# Mutational analysis of a minibinder against a ribonuclease P protein

The target is the protein component of ribonuclease P from Actinomycetota.

Target sequence: MKRAERLRTNTDFKRALRGRRFASSAFVLHTGSTESPSSSGQVGFIVSKSVGNSVVRHRVARQLRAIISTRVSRLNPEDRFVVRALPAITTLPYSQIEAEIESALISAGRA

Starting minibinder sequence: ESLSSLLLRFLYGRQNGDKEARKIMKEVIKMLKKMGKEYEIFKKYRKKYSPLDAMEPFADWYLDQ

In silico complex, binder last:
């Protein structure tokens, strides 16, 4: 993902929490917005130790970034989203994780 | 700032190092001491884990309610 597409600030994380949540068994999508739009929407990722060991967490983070990187252009410039992995994500193949993220983005109005 | 916001920032901070996560954890614990049920659940995790390590499963539990 491009540097401009990465969510970075504490304020942006707080804003993501103010919006609607879209959940699956594999993750929670937190949607939020800013009053100061950038060139693109921004997405942050949280993969806690509850998901697995370091190898597993790096794999999950790479999967989520890959799925989002082809979809970030659908976001509004004011969007500040967070994808938080849940432990069950490790039981799903990549294609299923991708399908569930696609469904969550559609539900959030980002088709 | 809400407990949910602090806990998400905590989990994010743990990915990037322990200094910021410890600062956030201190704020979370102050807030938890004013709460009954949530503090008891955190204390259960504390039986097995350090404060930093206990905060992760507690955060996952709280955020998923």
């Amino acid at each position: 993902m491009k540097r401009a597409e990465r969510l970075r600030t504490n304020t942006d994380f707080k804003r993501a929490l103010r919006g609607r949540r879209f959940a699956s068994s594999a993750f929670v999508l937190h949607t939020g917005s800013t009053e100061s739009p950038s060139s693109s929407g921004q997405v942050g990722f949280i993969v806690s130790k509850s998901v697995g060991n370091s190898v597993v967490r790096h794999r999950v983070a790479r999967q989520l970034r890959a799925i989002i990187s082809t979809r970030v252009s659908r976001l509004n410039p004011e969007d500040r989203f967070v994808v938080r992995a849940l432990p069950a994500i490790t039981t799903l193949p990549y294609s299923q994780i991708e399908a569930e993220i696609e469904s969550a983005l559609i539900s959030a109005g980002r088709a | 700032e809400s407990l949910s916001s602090l806990l998400l920032r905590f989990l994010y901070g743990r990915q990037n190092g322990d200094k910021e996560a410890r600062k956030i954890m201190k704020e979370v614990i102050k807030m938890l001491k004013k709460m009954g049920k949530e503090y008891e659940i955190f204390k259960k995790y504390r039986k097995k884990y350090s404060p930093l390590d206990a905060m992760e499963p507690f955060a996952d539990w709280y955020l998923d309610q």

Every structure described here, and every gain, loss or lack of change in binding, is a computed estimate rather than a measurement.

## 1. E56D+D64W

Both mutations lie in helix 4 of the binder, where Glu56 rests against target Lys49 and hydrogen-bonds to its backbone, and Asp64 forms a salt bridge with target Arg84. In the E56D+D64W variant, predicted binding is weaker than in the starting design, which remains the running best.

The candidate cannot be placed reliably on the target. The shorter aspartate may fail to reach the Lys49 backbone, and tryptophan offers Arg84 bulk in place of an opposite charge, but either mutation could be responsible.

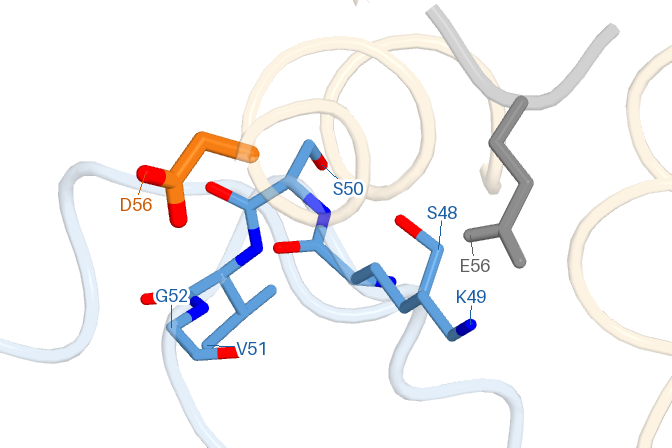
E56D laid onto the earlier design's pose near target Ser48 to Gly52, with the old side chain gray, the new one orange and target residues blue. In every panel, a dashed line is a polar contact in that particular model; some don't hold up in repeat predictions, and the text doesn't count them.

## 2. R9M+D64N

Consider next R9M+D64N. In helix 1, binder Arg9 lies against target Asn10 and Lys14, bringing like charges together, while binder Asp64 pairs with target Arg84. The mutations are predicted to help binding, and this candidate becomes the running best.

Met9 keeps the packing against Lys14, and Asn64 holds Arg84 through a hydrogen bond. Relief of charge repulsion is a plausible explanation, although the two mutations are not tested separately.

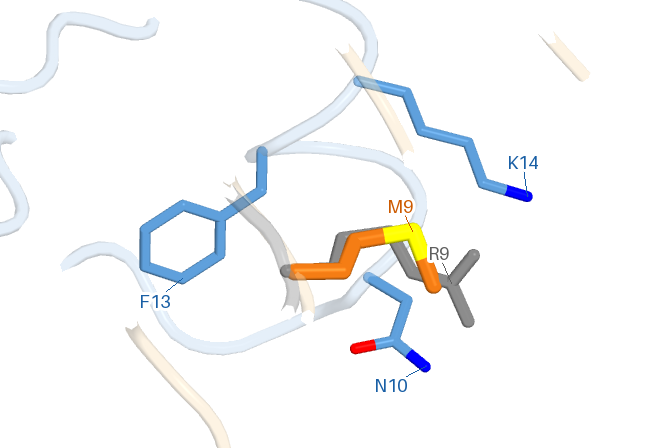
R9M beside target Asn10, Phe13 and Lys14.

## 3. E1Q+S5D

Glu1, in the binder's N-terminal loop, forms a salt bridge with target Lys14, and Ser5 in helix 1 only grazes target Leu17. When the binder is modified through E1Q+S5D, its predicted affinity holds roughly steady, and neither mutation is kept.

Gln1 retains little contact with Lys14, whereas Asp5 gains a salt bridge with target Arg21. The loss of one charge pair may offset the gain of the other.

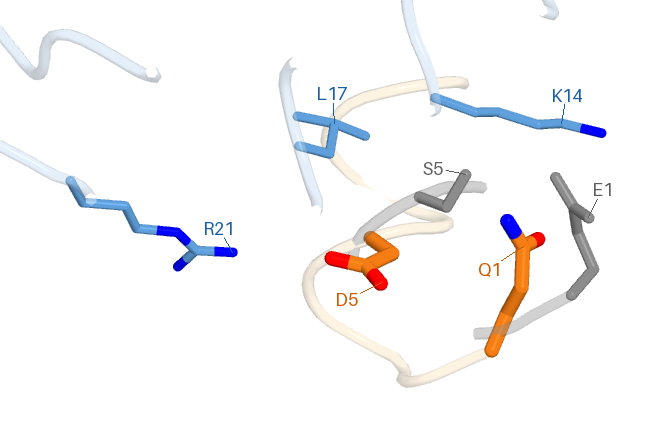
S5D and E1Q with target Lys14, Leu17 and Arg21.

## 4. S2F+D60K

Binder Ser2, in the N-terminal loop, has no lasting contact with the target, while Asp60 in helix 4 hydrogen-bonds to target Ser48 and Ser50. Following S2F+D60K, the binder is expected to bind far less tightly, and candidate 2 remains the running best.

No dependable bound arrangement emerges. Lysine cannot accept hydrogen bonds from the serine hydroxyls and would bring positive charge near target Lys49. This makes D60K the likelier cause, without excluding S2F.

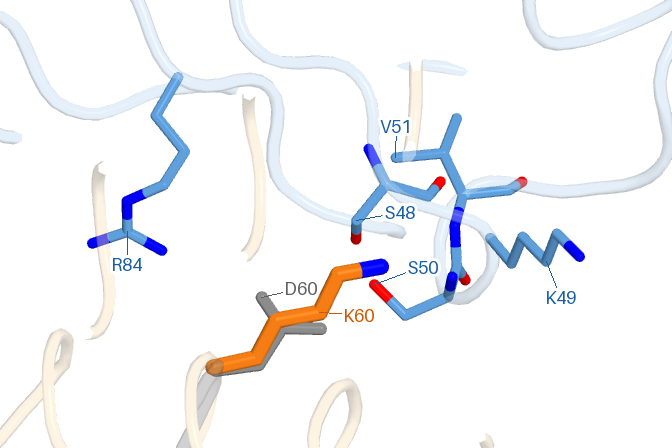
D60K laid onto the earlier design's pose, with target Ser48, Lys49, Ser50 and Arg84.

## 5. L8Q+M9S

In helix 1, binder Leu8 sits against target Leu17 and Arg84, and Met9 against target Lys14. With L8Q+M9S in place, the binder is predicted to bind much worse, so both mutations are discarded.

The candidate's position on the target is too uncertain to assign contacts. Making these neighbouring side chains polar probably removes a hydrophobic surface that covers Leu17 and the aliphatic stems of the basic residues.

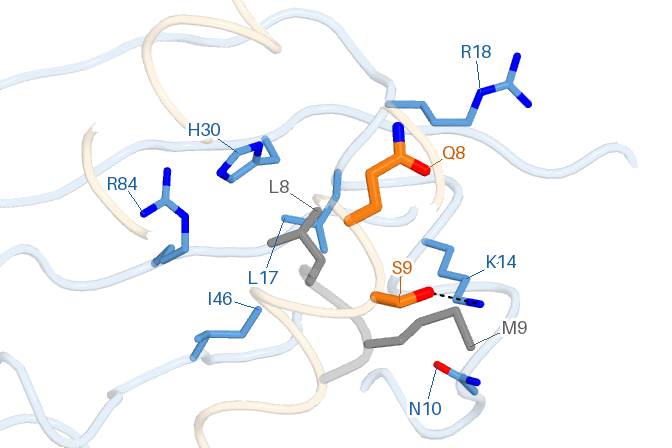
L8Q and M9S with target residues including Lys14, Leu17, Ile46 and Arg84.

## 6. S4E+L52M

Neither binder Ser4 in helix 1 nor Leu52 in helix 4 consistently touches the target. The computed effect of S4E+L52M on binding is favorable, and both mutations enter the running best.

Glu4 now lies along target Arg21 and forms a salt bridge with it, while Met52 stays out of the interface. The longer, acidic side chain plausibly supplies the gain by reaching a charge that serine leaves unused, though a contribution from Met52 is possible.

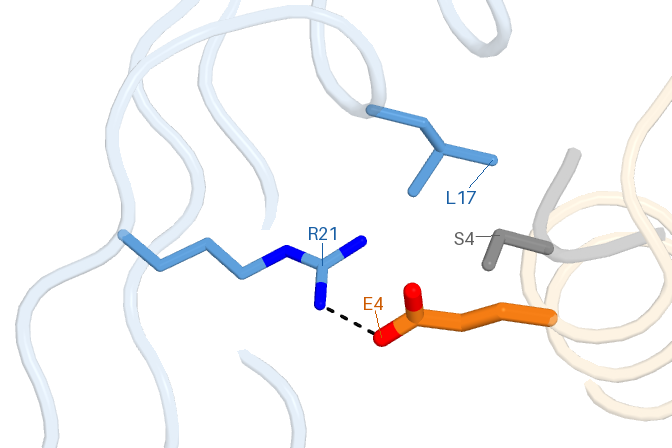
S4E beside target Leu17 and Arg21.

## 7. E1D+G13A

In the model of the running best, binder Glu1 only brushes target Lys14, and Gly13 in helix 1 makes no persistent target contact. In the E1D+G13A variant, the modelled association is stronger, and the pair is carried forward.

Asp1 forms a salt bridge with Lys14, while Ala13 gains no contact. The shorter acid may place its charge better, and alanine generally stabilizes a helix relative to glycine. Either effect, or both, could account for the improvement.

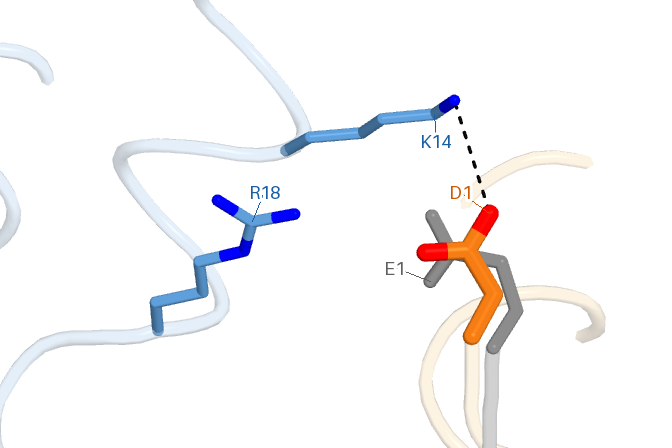
E1D near target Lys14 and Arg18.

## 8. I41V

We turn to I41V, which removes a methyl group from a binder residue in helix 3, outside the interface. It makes little difference to predicted binding, and candidate 7 remains the running best.

Val41 is likewise out of contact, and such a conservative exchange probably leaves the binding face undisturbed.

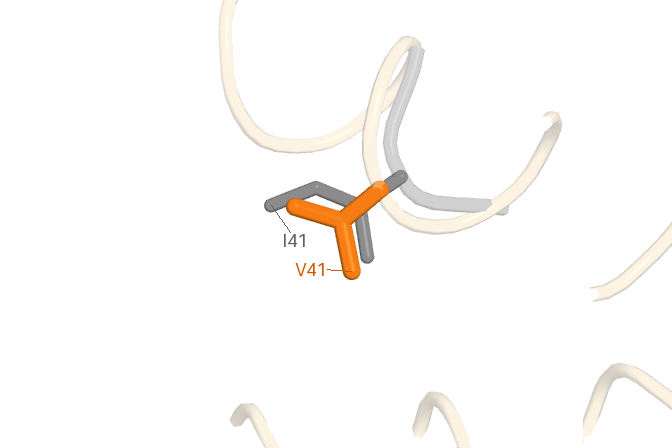
I41V, with no target residue close enough to be drawn.

## 9. M9I

Binder Met9 in helix 1 now lies against both Phe13 and Lys14 of the target. When M9I is introduced, the computed affinity falls, so methionine is retained.

Ile9 still meets Lys14 but no longer packs against Phe13. Hydrophobicity alone therefore seems insufficient here: the long, flexible methionine can apparently reach an aromatic ring that the shorter, β-branched isoleucine cannot.

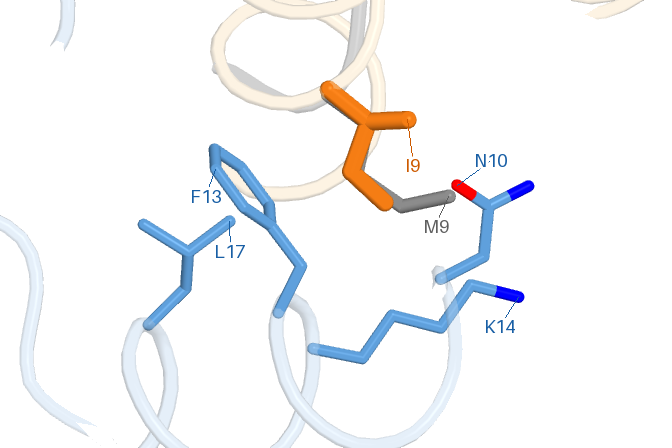
M9I with target Asn10, Phe13, Lys14 and Leu17.

## 10. P57S

Binder Pro57 sits within helix 4 and has no regular partner on the target. Following P57S, the binder is expected to bind more tightly, and this candidate becomes the running best.

Ser57 does not engage the target either, but elsewhere binder Leu8 gains packing against target Phe13, and binder Asp53 gains a salt bridge with target Lys49. Proline lacks the amide hydrogen needed for helical hydrogen bonding, so its replacement may let helix 4 adopt a shape that seats the binder better.

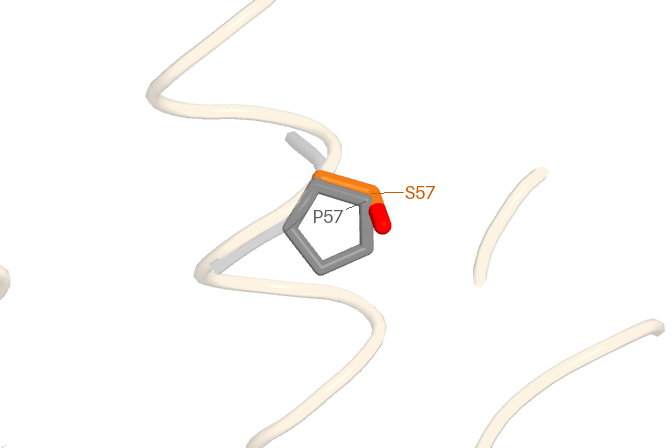
P57S, with no target residue near enough to appear.

## 11. M25R+E40K

Binder Met25 in helix 2 and Glu40 in helix 3 both lie outside the interface. With M25R+E40K in place, the binder is predicted to bind about as well as before, and the running best is unchanged.

Neither new side chain finds a target partner. Added positive charge appears tolerable at these positions, presumably because they are remote from the basic residues of the site.

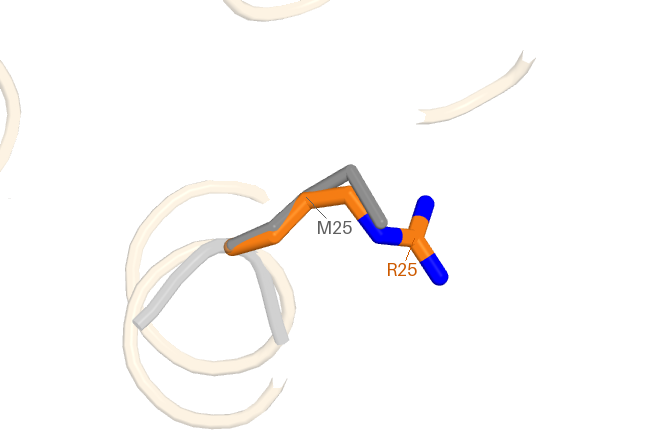
M25R, with no target residue within drawing range.

## 12. S5F+N64F

Binder Ser5 makes only glancing contact with target Leu17, and Asn64 hydrogen-bonds to target Arg84. The predicted effect of S5F+N64F on binding is strongly unfavorable, and the pair is dropped.

Both rings find target surface: Phe5 against Lys14, Leu17 and Arg18, and Phe64 against Ser50, Leu86 and Pro87. However, the hydrogen bond from position 64 disappears, and binder Leu8 loses its packing with target Phe13. The added bulk may shift the binder away from interactions worth more than those it creates.

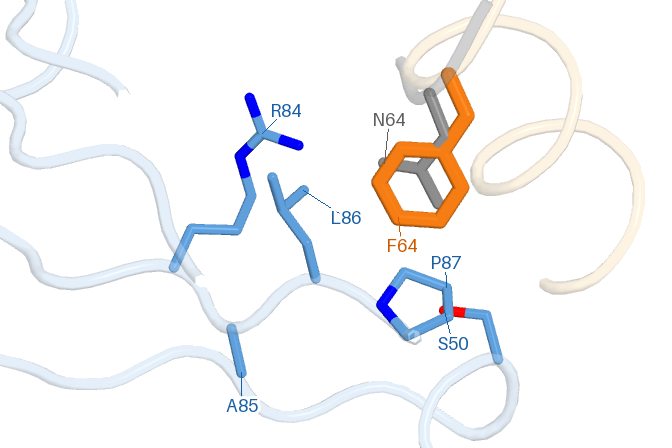
N64F with target Ser50, Arg84, Leu86 and Pro87.

## 13. E20S+L63E

Binder Glu20 in helix 2 scarcely reaches target Asn10, while Leu63 in helix 4 hydrogen-bonds through its backbone to target Arg84. In the E20S+L63E variant, predicted binding is far weaker than in the running best, which is still candidate 10.

Ser20 gains a hydrogen bond to Asn10, but Glu63 keeps only marginal contact with Arg84 and forms no salt bridge. Leucine may help position the end of helix 4 for the backbone interaction, although the loss cannot be assigned to L63E alone.

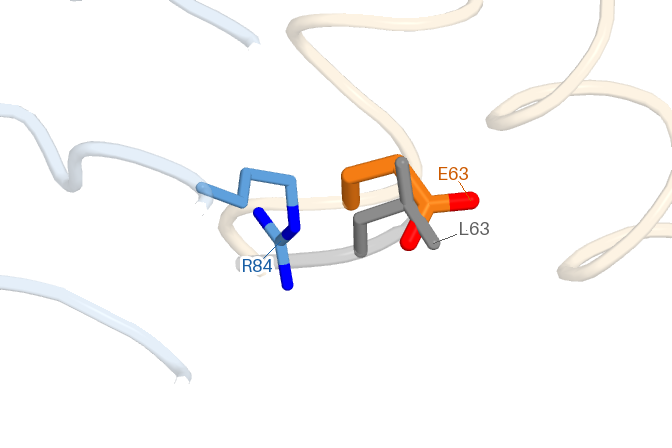
L63E beside target Arg84.

## 14. Y12M+E56N

Now take Y12M+E56N. Binder Tyr12 in helix 1 nestles against target Phe13 and Ile46 and hydrogen-bonds to the backbone of target Leu7, while binder Glu56 lies against target Lys49 and bonds to its backbone. The mutations are predicted to hurt binding severely and are not kept.

Met12 and Asn56 preserve the packing but lose those backbone hydrogen bonds, and binder Leu8 and Met9 both come away from target Phe13. The original side chains probably help fix the binder's alignment, though their separate shares are unknown.

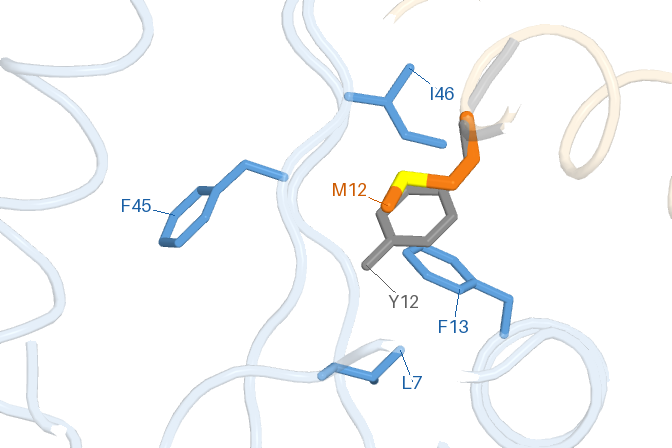
Y12M with target Leu7, Phe13, Phe45 and Ile46.

## 15. R14F+K34G

Binder Arg14 in helix 1 holds its positive charge near target Lys49, and Lys34 in helix 2 is outside the interface. On modification through R14F+K34G, the computed affinity stays about level, and the running best stands.

Neither Phe14 nor Gly34 makes a stable target contact. The contacts do not explain why removing the like charge brings no benefit; the repulsion may be small, or offset by the cost of glycine in a helix.

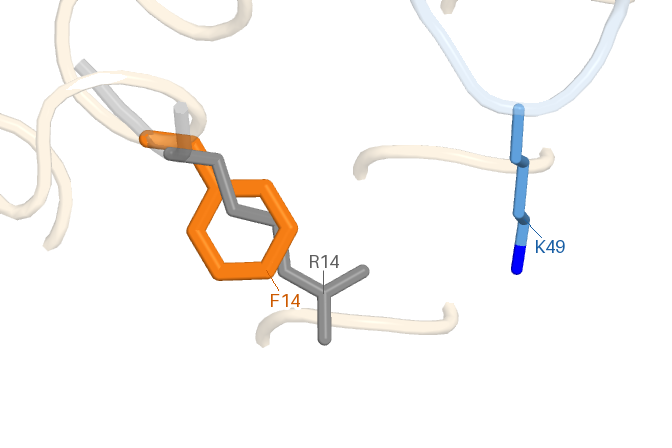
R14F near target Lys49.

## 16. D60L+L63Q

Binder Asp60 hydrogen-bonds to target Ser48 and Ser50, including the Ser50 backbone, and the backbone of binder Leu63 bonds to target Arg84. Following D60L+L63Q, the binder is expected to bind much less tightly, and both mutations are rejected.

The complex cannot be modelled with confidence. A leucine side chain cannot reproduce the hydrogen bonds of aspartate, and glutamine removes hydrophobic character at position 63. Candidates 4 and 13 are consistent with either change mattering.

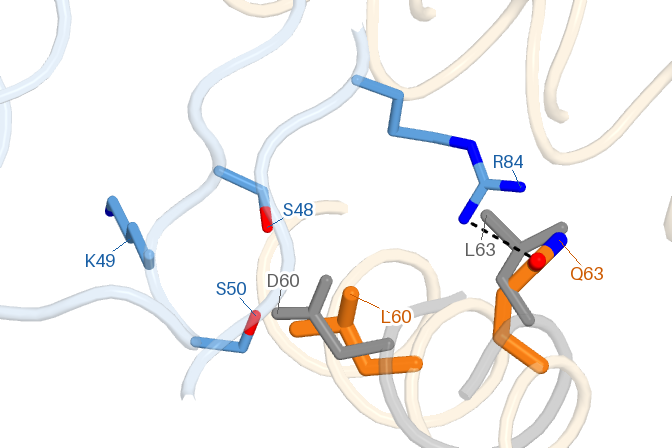
D60L and L63Q with target Ser48, Lys49, Ser50 and Arg84.

## The final design and what the target favors

The overall best is candidate 10, which carries E1D+S4E+R9M+G13A+L52M+P57S+D64N. It is predicted to bind far better than the starting design, and its interface is modelled with confidence.

Final sequence: DSLESLLLMFLYARQNGDKEARKIMKEVIKMLKKMGKEYEIFKKYRKKYSPMDAMESFADWYLNQ

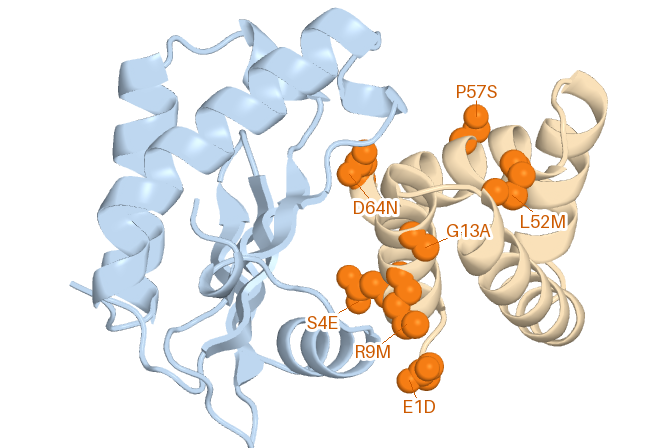
The whole final complex, with the target pale blue, the binder pale orange and side chains that differ from the start shown as orange spheres.

The predictions favor a binder whose helix 1 covers the target's hydrophobic patch of Phe13, Leu17 and Ile46. Binder Leu8, Leu11 and Tyr12 provide this surface, together with a long, unbranched, uncharged side chain at position 9. Binder Tyr12 also hydrogen-bonds to the target backbone at Leu7, as binder Gln15 does at Phe45 and Val47, although positions 11 and 15 are untested. Acids at binder positions 1 and 4 complement target Lys14 and Arg21.

On helix 4, the favored contacts are mainly polar: binder Asp53 and Glu56 with target Lys49, Asp60 with target Ser48 and Ser50, and Asn64 and the Leu63 backbone with target Arg84. Serine is preferred to proline at position 57, even without a direct contact.

The predictions argue against positive charge at binder positions 9 and 60, polar replacements for Leu8 and Leu63, large aromatics at positions 5 and 64, and loss of the hydrogen bonds made by Tyr12, Glu56 and Asp60. Because these warnings come from paired mutations, they are firmer for each pair than for any single position.